# Dressing a nanobody for a helical surface

## The starting design

Our target is an anti-sigma factor antagonist from Chloroflexota, a protein of the kind that helps bacteria control their sigma factors.

Target sequence: MNVLLETLPEQIYRIAPQGRLDAVTVPALEAVIDEQLAARHFRLIIDLSEVAYISSSGLRALLRARRQAQVGGGDVALCAMNARVTEVFEMIGFNNLFRIFGTSAAAAAALAKIVPASH

The binder is a nanobody, numbered here straight along its chain.

Starting binder sequence: QVQLVESGGGLVQAGGSLRLSCAASGSTSSILVMGWYRQAPGKERELVAAIILEIDIIYYADSVKGRFTISRDNAKNTVYLQMNSLKPEDTAVYYCAALLEFSPSLYWGQGTQVTVSS

Structure prediction before any mutation:
Amino acid sequence: MNVLLETLPEQIYRIAPQGRLDAVTVPALEAVIDEQLAARHFRLIIDLSEVAYISSSGLRALLRARRQAQVGGGDVALCAMNARVTEVFEMIGFNNLFRIFGTSAAAAAALAKIVPASH
Amino acid sequence: QVQLVESGGGLVQAGGSLRLSCAASGSTSSILVMGWYRQAPGKERELVAAIILEIDIIYYADSVKGRFTISRDNAKNTVYLQMNSLKPEDTAVYYCAALLEFSPSLYWGQGTQVTVSS
Repeated sequence: MNVLLETLPEQIYRIAPQGRLDAVTVPALEAVIDEQLAARHFRLIIDLSEVAYISSSGLRALLRARRQAQVGGGDVALCAMNARVTEVFEMIGFNNLFRIFGTSAAAAAALAKIVPASH
Repeated sequence: QVQLVESGGGLVQAGGSLRLSCAASGSTSSILVMGWYRQAPGKERELVAAIILEIDIIYYADSVKGRFTISRDNAKNTVYLQMNSLKPEDTAVYYCAALLEFSPSLYWGQGTQVTVSS
């Protein structure tokens, strides 16, 4: 699975997995997320524009990322969900749990308003 | 592909309890999420509670937190909604719903009526 990483202004990081988020592919996404968290990068965008499908393992990975980013004083924003992924989120109430945006630019603007514990 | 059968609805006085059951049959091995929606007369259907089956992550609507508990029995492919401290505003048709990993849409049960009298 390809997972793209982009550094954005104001210490915001965009992580863009491609394809299916299932038990076989999710470890590649988790590895990129864990590397960012270990580097103390806590303002993360998970760009779902190239994600056609998400399994329970994919949903768990997003929840864990959100929790760990928030412990570090940031957050995880999601963007560009297709209709199928959106239905999954609405079914389980994740639309009330995550900050969700139509574009990466909107997600970045929202994360820029979070003032992390700077050092 | 999957069939969902709700049971456990009925008439109860305010402050009472009911337990709803949803039994899944058919191609159940690919069910990702099961949950409960409700629809009161003249209102839109709303999510009440949901569970991601493999990892037991649970969501509750704010209106039911602390009063309702979703749980499951994997051996029977059954999800439960324990409803305590019922209020007249909980009166609705309750629908079981399932999302399969590879399906574009939700599967729905027939619904079960819950009526809470004051």

Every structure and every outcome in this talk is computed; nobody has measured binding.

In the starting model, the nanobody sits across two helical stretches of the target, Ser56 to Leu63 and Arg84 to Phe94, and the loop around Tyr53. In CDR1, Leu32 rests on target Ser55, Ser56 and Val88, while Val33 meets Met91 and Ile92. In CDR2, Ile52, Ile55 and Ile57 lie along Ser56, Leu59, Arg60 and Leu63, and Tyr59 hydrogen-bonds to Asn96. In CDR3, Leu99 meets Val88 and Met91, and Glu101 hydrogen-bonds to Tyr53. This is our first reference.

## L99F

The edit L99F, in CDR3, is predicted to bind more weakly than the reference, which stays. Leu99 fills a greasy spot against target Val88 and Met91. Phe99 is still hydrophobic, but the model can't settle on a pose, so no new contacts can be read. The flat, rigid ring may simply suit this spot less well than leucine.

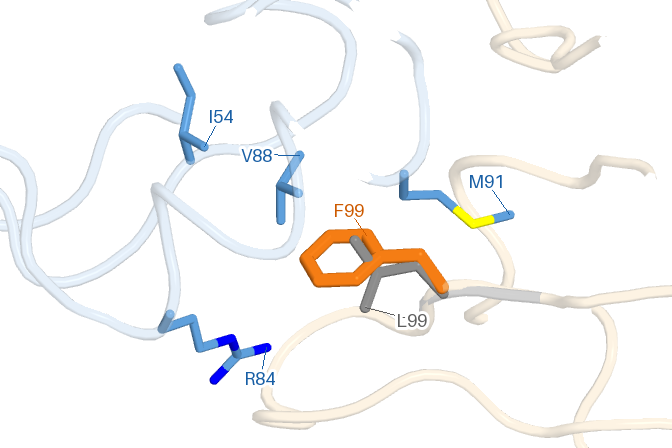
L99F, with the variant laid onto the earlier design's pose: old side chain gray, new one orange, and target residues Ile54, Arg84, Val88 and Met91 blue. Each close-up shows one of several predicted models, with close polar atoms joined by dashes; only those that persist from model to model count as bonds in the text.

## L99W

With L99W, predicted affinity is much lower, and the reference stays. The same leucine contacts with target Val88 and Met91 are at stake, and again the pose is uncertain. Tryptophan is bulkier still than phenylalanine, so size is a likely part of the problem.

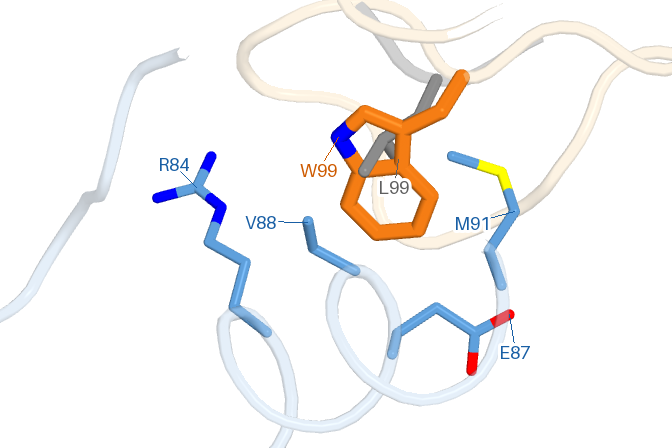
L99W, shown with target residues Arg84, Glu87, Val88 and Met91.

## G35Q

G35Q, in CDR1, makes the modelled interaction much weaker, so the reference is kept. Gly35 has only a slight contact with target Met91. Gln35 brings a long polar side chain to a crowded, greasy neighborhood, and the model loses confidence in the placement. Lack of room is a reasonable guess.

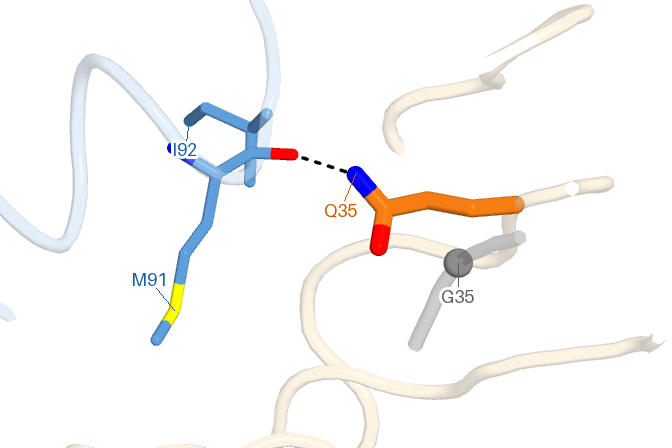
G35Q, shown with target residues Met91 and Ile92.

## P104H

P104H, in CDR3, leaves predicted affinity about where it was, and the reference is unchanged. Pro104 lightly touches target Arg84 and Glu87; His104 lightly touches Glu87 alone. Little contact is there before or after, which fits the flat result.

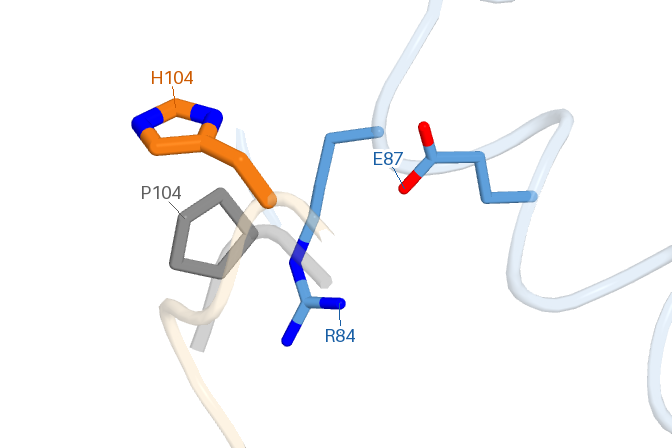
P104H, shown with target residues Arg84 and Glu87.

## I55H/A97M/L106N

This design changes CDR2 and CDR3 together, as I55H/A97M/L106N, and is predicted to bind more weakly. The reference stays. Ile55 covers target Arg60, Ala97 meets Met91, and Leu106 meets Met91 while its backbone hydrogen-bonds to Glu87. With the edits, none of these contacts can be placed reliably. Two hydrophobic side chains become polar and a small one becomes long, but we can't say which edit does the harm.

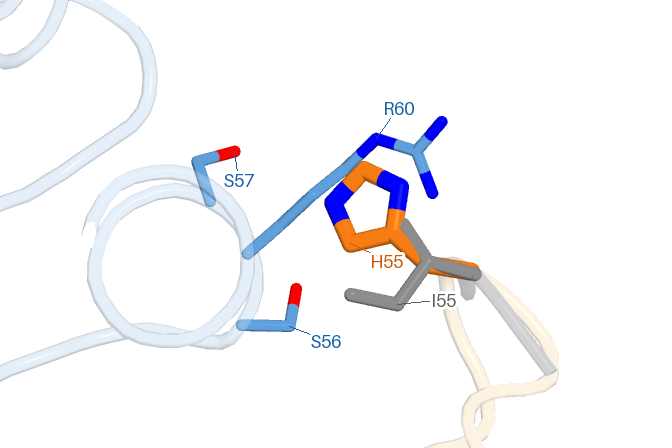
I55H, shown with target residues Ser56, Ser57 and Arg60.

## L32I/E101Y/S105P

L32I/E101Y/S105P, spanning CDR1 and CDR3, gives a much weaker modelled interaction, and the reference holds. Leu32 sits on target Ser55, Ser56 and Val88; Glu101 hydrogen-bonds to Tyr53, and its backbone to Arg84; Ser105 only grazes Glu87. The variant has no dependable pose. E101Y removes a charge and S105P stiffens the loop, yet the blame can't be divided from this design alone.

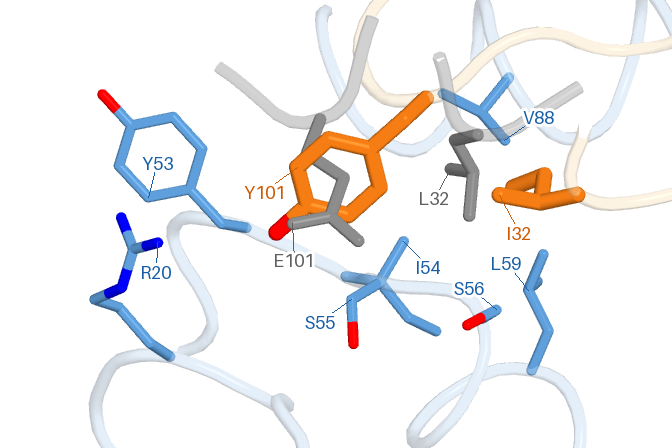
E101Y and L32I, shown with target residues Arg20, Tyr53, Ile54, Ser55, Ser56, Leu59 and Val88.

## I57Q

I57Q, in CDR2, is predicted to bind about as tightly as the reference, which we keep. Ile57 lies against target Arg60 and Leu63; Gln57 keeps Leu63 but gives up Arg60. Nearby, Ile52 gains Phe94 and loses Ser56, while Ala50 and Ala97 lose their contacts with Ile92 and Met91. Perhaps this edge of the interface tolerates a polar side chain that is still long enough to reach Leu63.

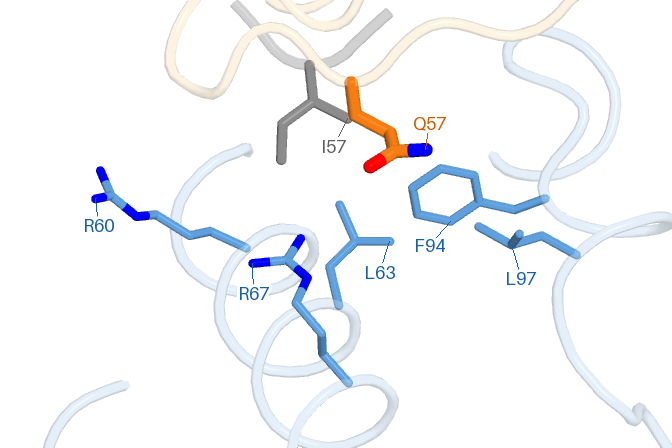
I57Q, shown with target residues Arg60, Leu63, Arg67, Phe94 and Leu97.

## F102I/P104Y/L106T

Three CDR3 edits come together in F102I/P104Y/L106T, and predicted affinity is higher. This design becomes the reference. Phe102 had met target Arg20 and Tyr53; Ile102 only brushes Tyr53. Thr106 keeps Met91 but loses the backbone hydrogen bond to Glu87. The visible gain is at Tyr104, which now lies on Tyr53, Arg84 and Val88, and whose side chain hydrogen-bonds to the backbone of Ile54. A large aromatic side chain with a hydroxyl can do both jobs, so Tyr104 plausibly helps, though the three edits were never separated.

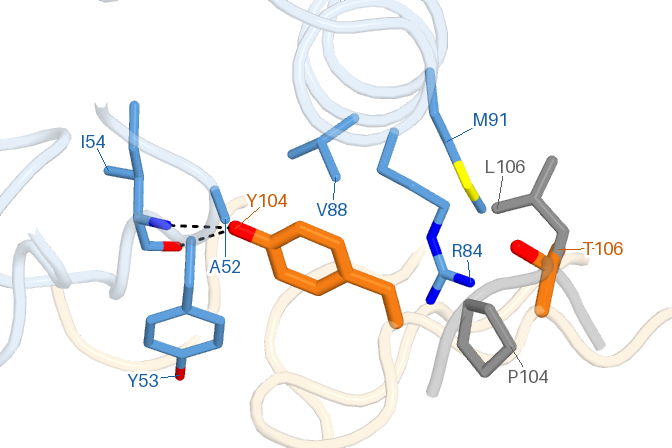
P104Y and L106T, with the old binder laid onto the new pose, shown with target residues Ala52, Tyr53, Ile54, Arg84, Val88 and Met91.

## L32I

L32I now stands alone, on the new reference, and the modelled interaction gets weaker. The reference stays. Leu32 here touches target Ser56 and Leu59; with Ile32 the pose is no longer trustworthy. Leucine and isoleucine are equally greasy, so the difference may lie in shape: isoleucine branches closer to the backbone.

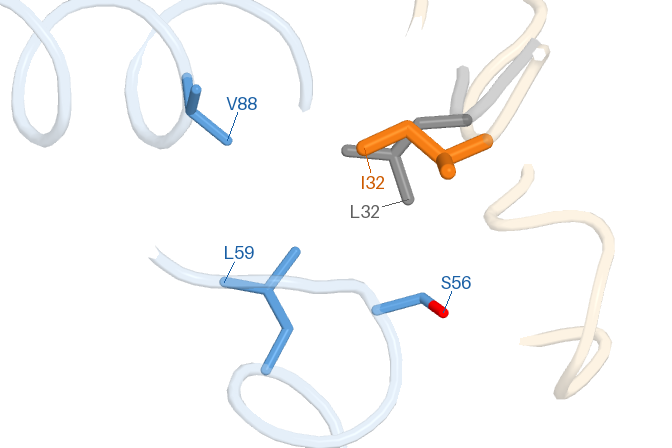
L32I, shown with target residues Ser56, Leu59 and Val88.

## L32M/Y59P/L99G

L32M/Y59P/L99G is predicted to bind far more weakly, and the reference is kept. The edits touch all three CDRs. Leu32 meets target Ser56 and Leu59, Tyr59 covers Ile92, Gly93 and Asn96 and hydrogen-bonds to Asn96, and Leu99 meets Val88 and Met91. No reliable pose remains. Y59P and L99G both remove large side chains with clear contacts, but this design can't rank the three losses.

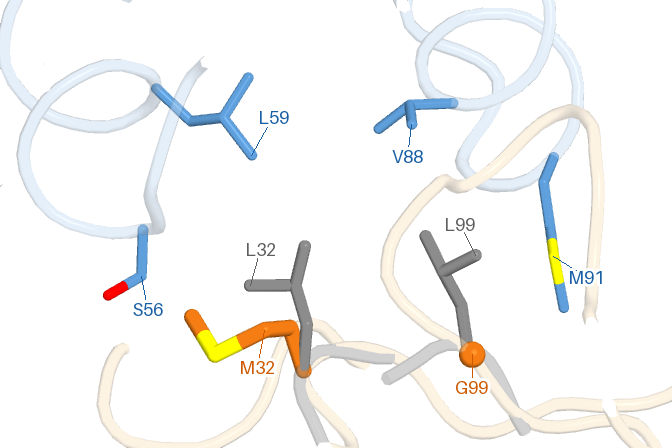
L32M and L99G, with the variant laid onto the earlier design's pose, shown with target residues Ser56, Leu59, Val88 and Met91.

## L99G

L99G by itself also brings a much lower predicted affinity, so the reference stays. Glycine has no side chain to offer target Val88 and Met91, and the model can't place the binder confidently. An empty spot here seems costly without any help from other edits.

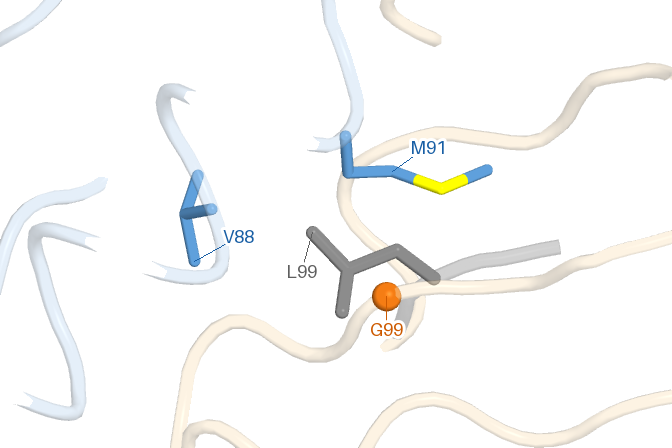
L99G, shown with target residues Val88 and Met91.

## V33I

V33I, in CDR1, is predicted to bind more tightly, and it becomes the reference. Val33 rests on target Ile92, and Ile33 does the same with one more carbon. Ala50, in CDR2, also regains its contact with Ile92. A little extra greasy surface against a greasy residue is the likely reason.

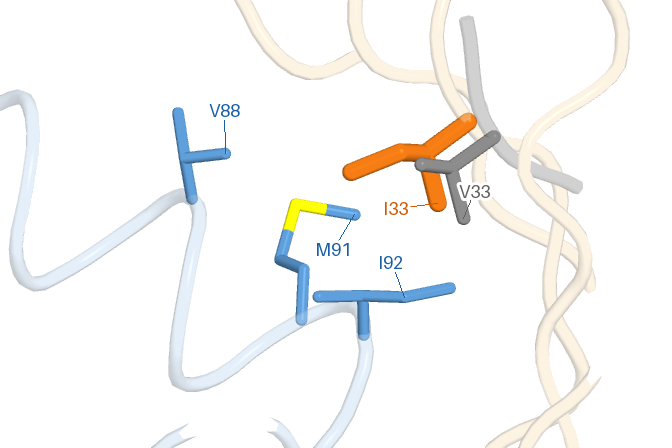
V33I, shown with target residues Val88, Met91 and Ile92.

## L99M

L99M makes the modelled interaction much stronger, and this design is the new reference. Met99 keeps target Val88 and Met91 and adds Glu87. Ile102 gains backbone hydrogen bonds to Tyr53 and Arg84, while Glu54 loses its packing against Ser56 and Glu101 a backbone hydrogen bond to Tyr53. Methionine is long, flexible and hydrophobic, which may let it cover more of this spot than leucine without the bulk of a ring.

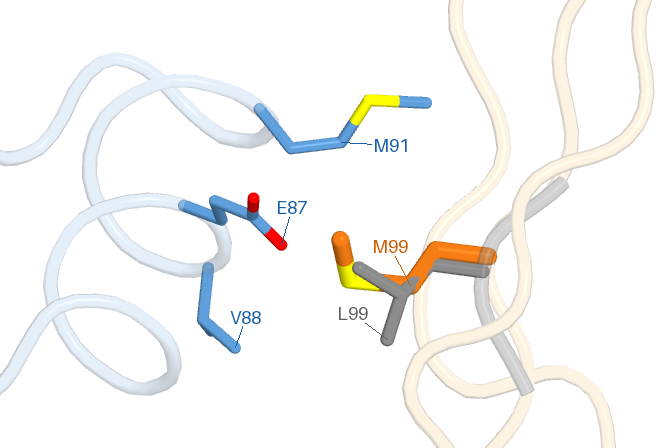
L99M, shown with target residues Glu87, Val88 and Met91.

## E101R

E101R, in CDR3, leaves the predicted strength about the same, and the reference is unchanged. Glu101 has a hydrogen bond to target Tyr53; Arg101 has one too, but from its backbone, while Ile102 loses its own backbone bond to Tyr53. Reversing the charge matters little here, perhaps because a link to Tyr53 survives.

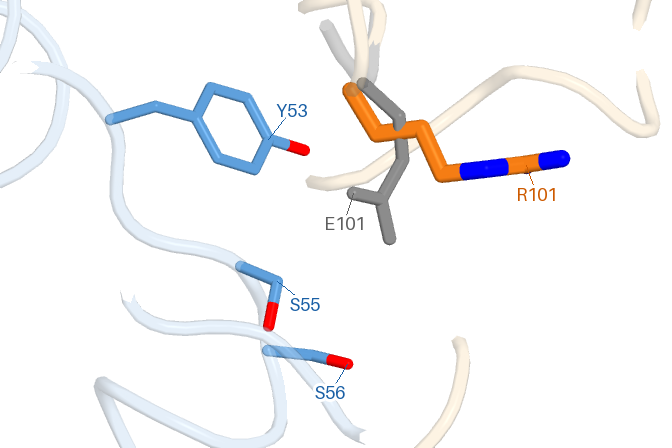
E101R, shown with target residues Tyr53, Ser55 and Ser56.

## I52R

I52R, in CDR2, is predicted to bind far more weakly, so the reference stays. Ile52 sits on target Ser56, Leu59 and Ile92. Arg52 would bring a positive charge to this largely greasy patch, a probable reason that no firm pose emerges.

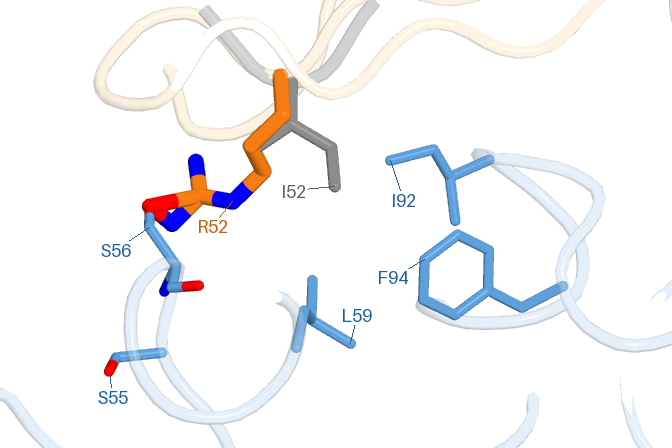
I52R, shown with target residues Ser55, Ser56, Leu59, Ile92 and Phe94.

## L32D

L32D, back in CDR1, lowers predicted affinity sharply, and the reference is kept. This time the pose is readable. Leu32 rests on target Ser56, where Asp32 makes only a slight contact. Ile33 loses Met91, Ile52 loses Ser56 and Ile57 loses Arg60; Glu101 gains a backbone hydrogen bond to Tyr53, and Trp108 gains Met91. A short, charged side chain probably gives up the hydrophobic cover that leucine supplies.

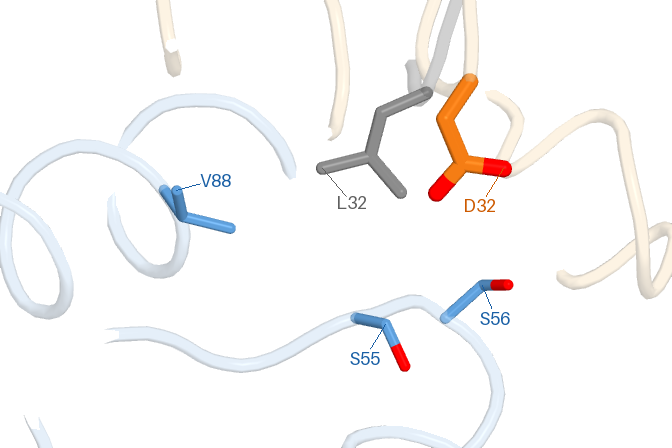
L32D, shown with target residues Ser55, Ser56 and Val88.

## The final design

The best design overall is the L99M reference, which carries V33I, L99M, F102I, P104Y and L106T. It is predicted to bind far more tightly than the start.

Final binder sequence: QVQLVESGGGLVQAGGSLRLSCAASGSTSSILIMGWYRQAPGKERELVAAIILEIDIIYYADSVKGRFTISRDNAKNTVYLQMNSLKPEDTAVYYCAAMLEISYSTYWGQGTQVTVSS

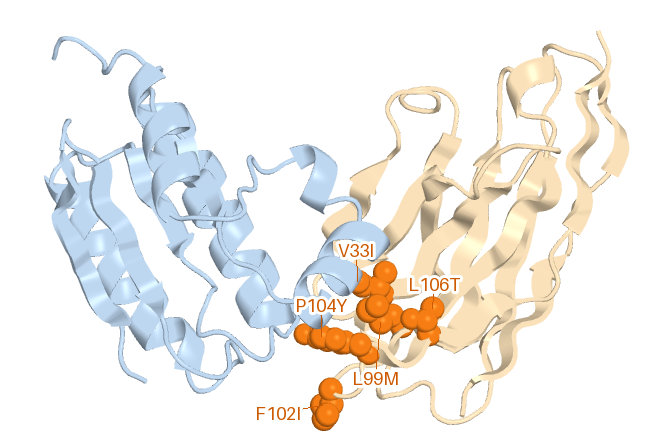
The whole final complex, with the target pale blue, the binder pale orange, and the side chains that differ from the start as orange spheres.

## What this target wants from a binder

The predictions favor a hydrophobic center with polar links around it. Position 99 faces target Val88 and Met91 and wants a flexible, greasy side chain: methionine does best, leucine is next, and rings or glycine do worse. Position 33 prefers isoleucine to valine against Ile92. Position 32 favors leucine; isoleucine and aspartate both cost affinity in the model. Position 52 should stay hydrophobic over Leu59 and Ile92, not carry arginine, and position 35 should stay glycine rather than glutamine.

Around that center, Tyr104 reaches Tyr53, Ile54, Arg84 and Val88. It looks useful, but it arrived with F102I and L106T, so its own share is unknown; histidine there changed little. Tyr59, with its hydrogen bond to Asn96, looks worth keeping, though it was only changed alongside other edits. Positions 57 and 101 are more forgiving, at least to glutamine and arginine respectively.

So the advice is to keep the middle greasy and well fitted, to avoid charge, excess bulk and gaps there, and to look for polar contacts toward Tyr53, Ile54 and Asn96.